The starting design is an antibody Fv set against holo-[acyl-carrier-protein] synthase from Clostridia, where it covers a patch of helices and a short connecting loop.

Target sequence: MLIGADILDLERIKIIERKKSILCRLFTPLELESTVKLNYREKIITLGSMLAAKEAVAKALGTGFTDTIGTQDIQIIINENGERKIEFLNTAKSFADELGVTEAHLTIDTENKLVVALVALERGFFI

Starting design: VH: QVQLQQSGPDVVRPGVSVKISCKGSGYTFTDNAIHWVKQSHAKSLEWIGVIYPSVDLIKYNQKFKGKAAITVDKSSSTAYLELARLTSEDSAIYYCASGDNNGPLDYWGQGTSVTVSS VL: DIVLTQSPATLSVTPGDSVSLSCRASQTIEDRLHWYQQKSHESPRLLIKYATELESGIPSRFSGSGSGTDFTLSINSVETEDFGMYFCQQTMLLPFTFGAGTKLELK

Structure prediction before any mutation:
């Protein structure tokens, strides 16, 4: 079991949200498209939740964000029922497979101006 | 260079409708929202609504529901504002403006004057 | 609806004067306030976004300050090209709203 957590200040997201170039660097096109119809407060919370989740995943992988695994390589998907899921893309997919990751669990909580993300990655075999 | 070109002025009788066009160029049309703004004789500005073409998002100021209809033709990069059952109180300059659906209005069209006369 | 109250309604000045224009919101809008200039027979032009951020291409004599409910547009050493209408706009809650404007005119 690999575990990562992140706490994120939503005030940081308000600054990021105003700059399209920073948004496009930190978030995938699919993630950004999912936020277009949200009102301002919902958009800030959603972007913050996605970024906190990405950071928690990078910590659970043991790498953080590097030249090899960046924010574009970890995608947060919202299912039709509102459930948030982790999708490993590109180099992050290859690295997660090398670690034997079989399932990923994501929990996000928002309180006042903070977002907390907790990630647990299950592995298919024990060394 | 971003440009928003609006249709020319209209003088119309009460009770008819008018449709104003706003053609965008110099940017990817679907990357921004198009807002509509009314400027009346006292130079006051009123936000009418917004369309975000990429996801078919349309939001109206409740004051203009039943009066205004916002549409878009993506293939021609053109947004439209239709005003129904015109009265003298609808006489104003109407602007389109581009920006984020929750942000400032970065670029403005030249405005379209609508005059309702009996 | 969020009401934005601009004052003064008219401000008569001589070029070279420094001035401040006020915009007050009926409830907190954080920094979601934007300033526009409209010269005679022209469309509005974005000057300041998010209360304090100067739009690209706008002269540095313009500045914005404030947050929450009280906001100020400042013009340091007014030039003849600055005369016209100034509007504030909030984008915190729908419907987005504008102030009634301040007219900056030659004394």
């Amino acid at each position: 079991m690999l575990i990562g957590a992140d706490i994120l200040d939503l005030e940081r997201i308000k600054i990021i949200e105003r700059k399209k170039s920073i948004l496009c660097r930190l978030f995938t096109p699919l993630e950004l498209e999912s936020t277009v119809k949200l009102n301002y407060r919902e958009k800030i919370i959603t972007l913050g939740s996605m970024l906190a989740a990405k950071e928690a995943v990078a910590k659970a992988l043991g790498t953080g964000f590097t030249d090899t695994i960046g924010t574009q390589d970890i995608q947060i998907i919202i299912n039709e029922n509102g459930e948030r899921k982790i999708e490993f893309l590109n180099t992050a997919k290859s690295f997660a497979d090398e670690l034997g990751v079989t399932e990923a669990h994501l929990t996000i909580d928002t309180e006042n101006k903070l977002v907390v993300a907790l990630v647990a990655l299950e592995r298919g075999f024990f060394i | 260079q971003v440009q928003l070109q609006q249709s020319g002025p209209d003088v119309v009788r009460p009770g008819v409708s008018v449709k104003i066009s706003c053609k965008g160029s110099g940017y990817t049309f679907t990357d921004n929202a198009i807002h509509w703004v009314k400027q009346s004789h006292a130079k006051s500005l009123e936000w009418i609504g917004v369309i975000y073409p990429s996801v078919d998002l349309i939001k109206y100021n409740q004051k203009f529901k039943g009066k205004a209809a916002i549409t878009v033709d993506k293939s021609s990069s053109t947004a439209y504002l239709e005003l129904a059952r015109l009265t003298s109180e609808d006489s104003a300059i109407y602007y389109c403006a581009s920006g984020d659906n929750n942000g400032p209005l970065d670029y403005w069209g030249q405005g379209t004057s609508v005059t309702v006369s009996s | 609806d969020i009401v934005l109250t601009q004052s003064p309604a008219t401000l008569s000045v001589t070029p070279g004067d420094s001035v401040s224009l006020s915009c007050r919101a009926s409830q907190t809008i954080e920094d979601r306030l934007h300033w526009y200039q409209q010269k005679s027979h022209e469309s509005p032009r974005l000057l300041i976004k998010y209360a304090t951020e100067l739009e690209s291409g706008i002269p540095s004599r313009f500045s914005g300050s404030g947050s929450g409910t009280d906001f100020t547009l400042s013009i340091n050493s007014v030039e003849t090209e600055d005369f016209g209408m100034y509007f504030c706009q909030q984008t915190m809650l729908l419907p987005f709203t504008f102030g009634a404007g301040t007219k900056l005119e030659l004394k």

All structures and binding outcomes here are computed predictions, not measurements. H: and L: mark the binder's heavy and light chains, target residues have no prefix, and numbering is sequential along each chain.

The light chain meets a charged surface. In CDR-L1, L:E30, L:D31 and L:R32 form salt bridges with K14, R18 and E17, respectively. L:Y50 lies against R18, while L:R32 and L:M92 touch Y40. The heavy chain sits where a helix runs into the loop, with H:Y52 and H:V55 on V36 and H:L57 on K37. In CDR-H3, H:N101 and H:N102 hydrogen-bond to the backbone of V36 and L38, respectively, and H:D100 pairs with K43 while lying near the like-charged E17.

The mutant H:N102->P underperforms the starting design in silico. The asparagine bonds to the L38 backbone, whereas the proline mutant cannot be placed reliably on the target. Proline has no hydrogen-bond donor and restricts the backbone, and either property could unsettle CDR-H3. The starting design remains the parent, the best design so far, from which the next mutant is made.

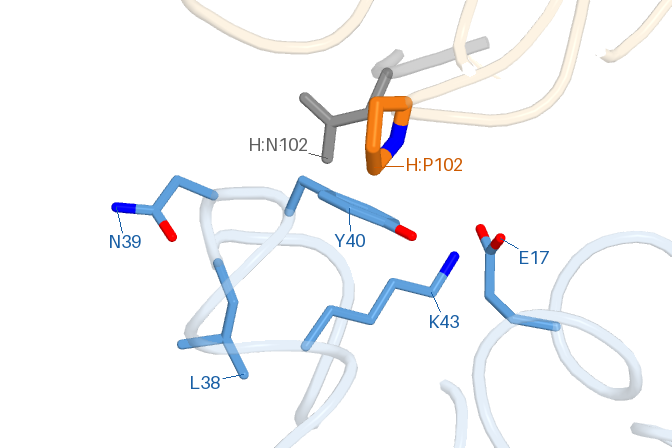
H:N102->P near E17, L38, N39, Y40 and K43, with the old side chain gray, the new one orange and target residues blue. Throughout, dashed lines are the polar contacts of just the one model drawn; the description keeps to bonds found in a majority of the models.

With H:L57->T, in CDR-H2, predicted affinity rises. Threonine touches K37 as leucine did, but H:Y52 now reaches K37 too, and H:V55 meets E33. H:D100 loses both its salt bridge to K43 and its unfavorable proximity to E17. A smaller, more polar side chain may let the heavy chain settle differently beside the lysine. This mutant becomes the parent.

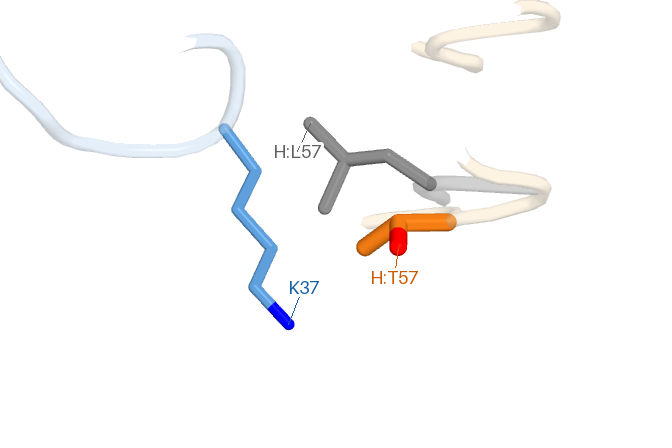
H:L57->T beside K37, with the old binder overlaid on the new pose.

H:N101->P is predicted to weaken binding. The parent's asparagine rests on V36 and bonds to its backbone, while proline makes no consistent target contact. H:K59 gains contacts with K37 and L38, but H:Y52 leaves K37, H:N102 leaves N39 and Y40, and H:D100 is again near E17. The disturbance seems to spread through CDR-H3, and the mutation is dropped.

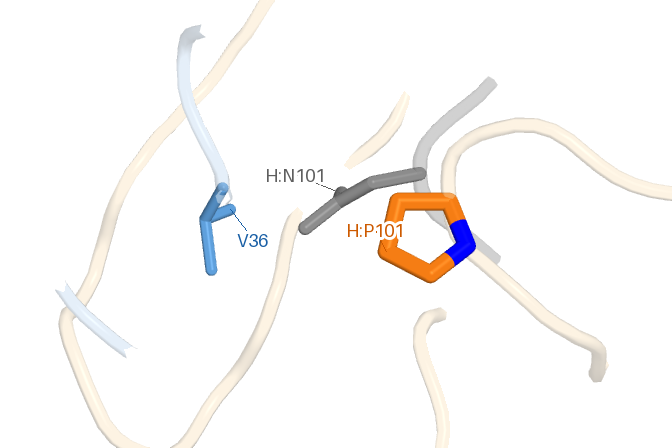
H:N101->P beside V36.

Computed binding goes down sharply with H:N101->K. In place of the asparagine's defined hold on V36, the prediction offers no trustworthy arrangement of the complex. A long, positive side chain may fit poorly at a spot that a short amide fills, particularly near K37. The parent is unchanged.

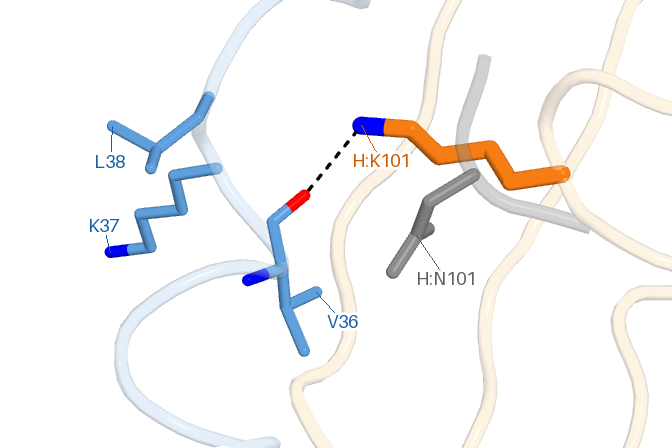
H:N101->K near V36, K37 and L38.

L:L94->Y, in CDR-L3, outperforms the parent in silico. Leucine had no lasting contact with the target. Tyrosine lies against L38 and N39 and hydrogen-bonds to the V36 backbone, while its own backbone bonds to N39. Nearby, L:M92 gains a backbone-to-backbone bond with Y40, although H:Y52 and H:K59 lose contacts with K37, and H:N102 with N39. Tyrosine probably suits this loop because its ring offers a broad surface and its hydroxyl reaches exposed backbone. The mutation joins H:L57->T in the parent.

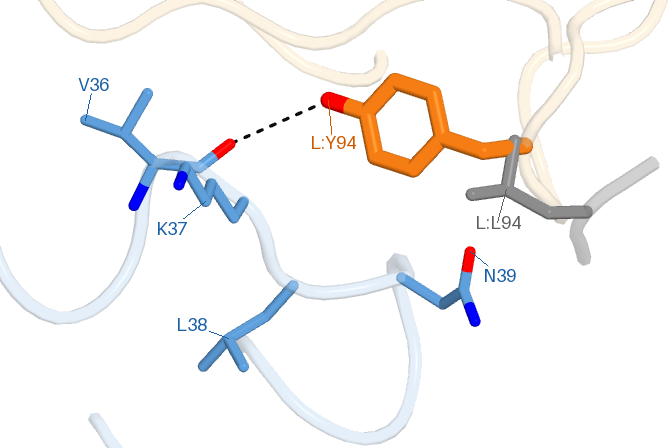
L:L94->Y alongside V36, K37, L38 and N39.

H:N102->H is predicted to be tolerated, with binding about unchanged. Histidine preserves the bond to the L38 backbone and the contact with Y40, and also touches N39, while L:R32 gains a hydrogen bond to Y40. Set beside the proline result, this suggests that the position accepts polar side chains able to hydrogen-bond. The added contacts bring no clear benefit, so the parent keeps asparagine.

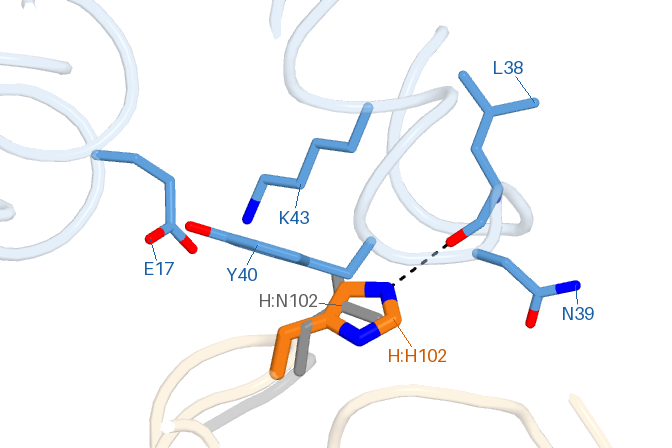
H:N102->H near E17, L38, N39, Y40 and K43.

For L:D31->L, predicted affinity falls steeply. The aspartate forms a salt bridge with R18, and with leucine there the binder's position becomes uncertain. The likely problem is that a hydrocarbon side chain offers arginine neither an opposite charge nor a hydrogen-bond acceptor. The mutant is set aside.

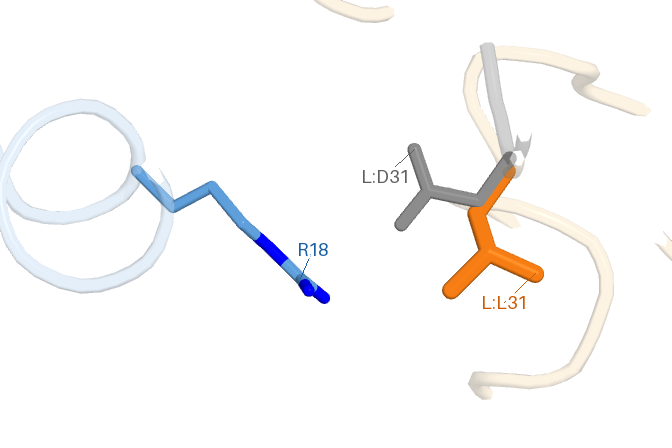
L:D31->L beside R18, with the mutant overlaid on the parent's pose.

L:R32->Y is predicted to be severely damaging. The parent's arginine pairs with E17 and lies against Y40, despite being close to the positive R18. The mutant yields no dependable pose from which to read new contacts. Tyrosine cannot form the salt bridge, which plausibly matters more than relief from the nearby like charge. Arginine stays.

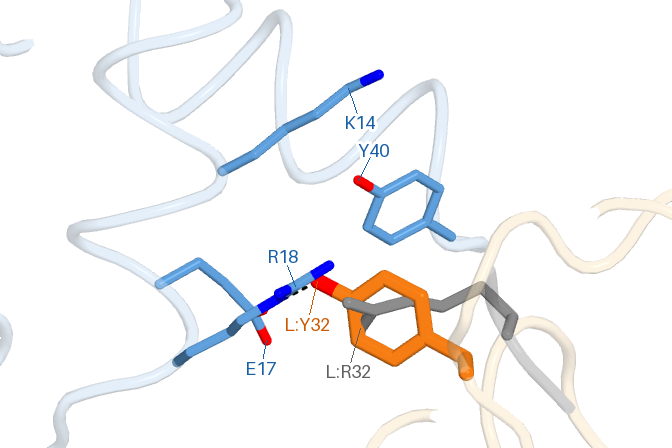
L:R32->Y among K14, E17, R18 and Y40.

L:D31->Q underperforms the parent in silico. The salt bridge to R18 becomes a neutral hydrogen bond, H:N102 loses its contact with Y40, and L:R32 is no longer close to R18. The penalty is smaller than with leucine, suggesting that a polar partner for R18 recovers part of what a negative one provides. Aspartate is retained.

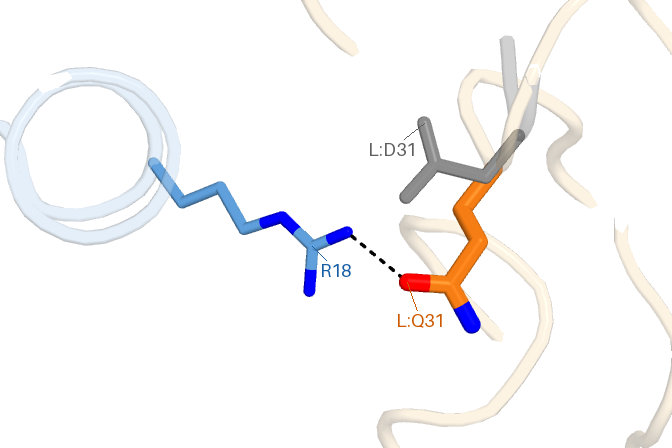
L:D31->Q beside R18.

Computed binding goes up with H:V55->Y, in CDR-H2. In the parent, valine touches E33. Tyrosine spans both E33 and V36, about a helical turn apart, and neighboring H:Y52 gains a hydrogen bond to the V36 backbone. The larger ring appears to cover this face of the helix more fully. The mutation is carried into the parent.

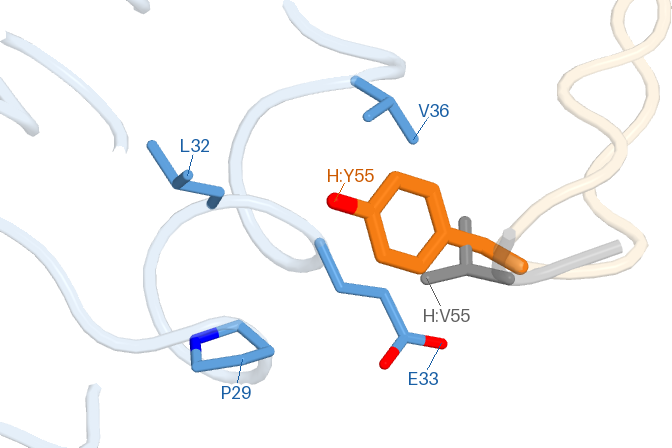
H:V55->Y near P29, L32, E33 and V36.

H:I58->Y leaves predicted affinity essentially level. Both isoleucine and tyrosine only graze K37, so this CDR-H2 side chain probably has little target surface within reach. The mutation is not adopted.

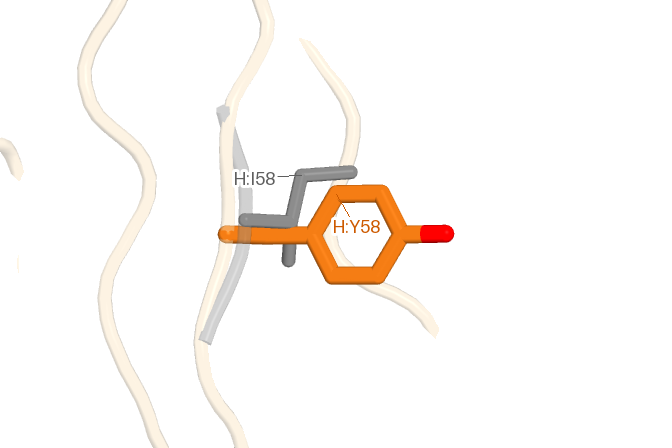
H:I58->Y, with no target residue near enough to be drawn.

H:N101->P, now made in the parent carrying both new tyrosines, is again predicted to weaken binding. This time asparagine and proline each simply rest on V36, so the contacts do not explain the result. A lost hydrogen bond cannot account for both proline mutants, and a constraint on the shape of CDR-H3 is a more consistent possibility. The parent stands.

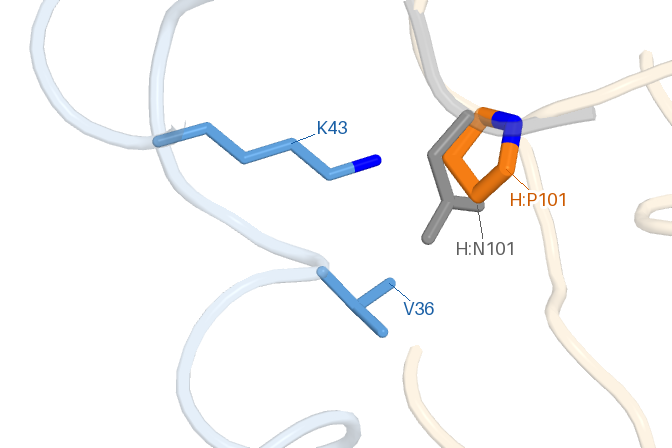
H:N101->P near V36 and K43.

With H:N32->W, in CDR-H1, computed binding hardly moves. Asparagine only brushes K20, and tryptophan finds no stable contact. Added bulk seems to accomplish little at this edge of the interface, and the mutation is left out.

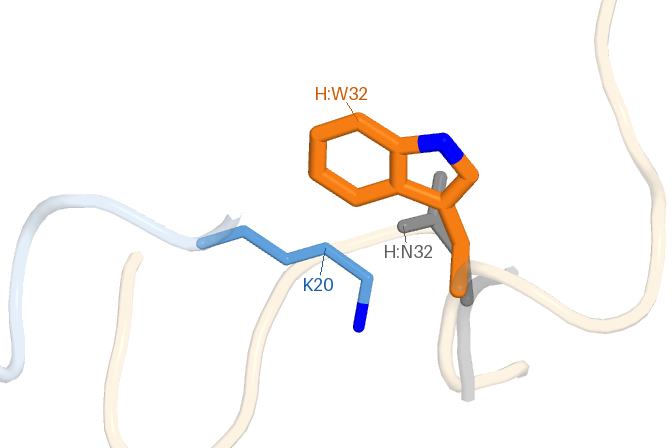
H:N32->W near K20.

H:I58->D is predicted to be roughly neutral. Where isoleucine skims K37, aspartate bonds to it through its own backbone. Meanwhile, H:T57 loses contact with V36 and K37, and the salt bridge between L:D31 and R18 disappears. Gains and losses may cancel, though the result also cautions against explaining the L:D31 mutants by that bridge alone. The parent is kept.

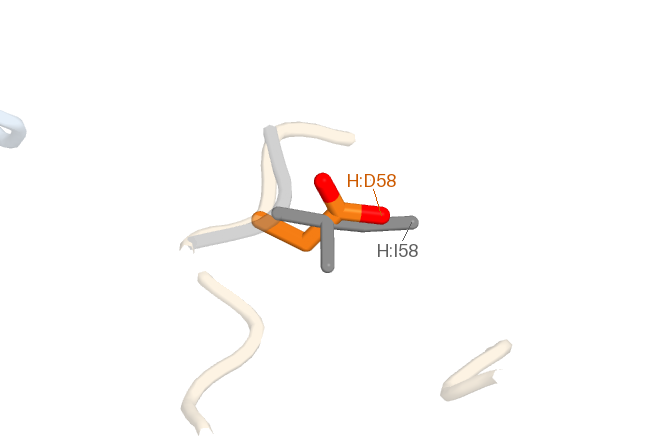
H:I58->D, with no target residue within drawing range.

The best design overall is H:V55->Y + H:L57->T + L:L94->Y. It far outperforms the starting design in silico, and its interface is predicted with confidence.

Final design: VH: QVQLQQSGPDVVRPGVSVKISCKGSGYTFTDNAIHWVKQSHAKSLEWIGVIYPSYDTIKYNQKFKGKAAITVDKSSSTAYLELARLTSEDSAIYYCASGDNNGPLDYWGQGTSVTVSS VL: DIVLTQSPATLSVTPGDSVSLSCRASQTIEDRLHWYQQKSHESPRLLIKYATELESGIPSRFSGSGSGTDFTLSINSVETEDFGMYFCQQTMLYPFTFGAGTKLELK

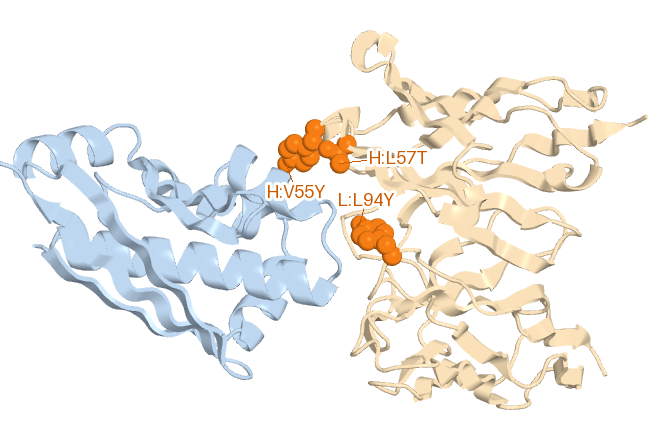
The whole final complex, with the target pale blue, the binder pale orange and the side chains that differ from the start as orange spheres.

Against this target, the predictions favor matched charges on the light chain. That means acidic side chains at L:E30, facing K14 and R41, and at L:D31 and L:E53, facing R18, with a positive L:R32 pairing with E17 and lying on Y40. Of these, only L:D31 and L:R32 are tested by mutation. Along the stretch from E33 to Y40, the predictions favor close packing and hydrogen bonds to the target's backbone. Aromatic H:Y52 and H:Y55 cover the helix, a small H:T57 sits by V36 and K37, and L:Y94 lies along the loop while L:M92 holds Y40.

In CDR-H3, asparagine is favored at H:N101, and histidine serves about as well as asparagine at H:N102. The changes to avoid are proline at either position, lysine at H:N101, and uncharged replacements for L:D31 or L:R32. Large rings bring no predicted gain at the peripheral H:N32 and H:I58, and appear to help where they can lie against the target.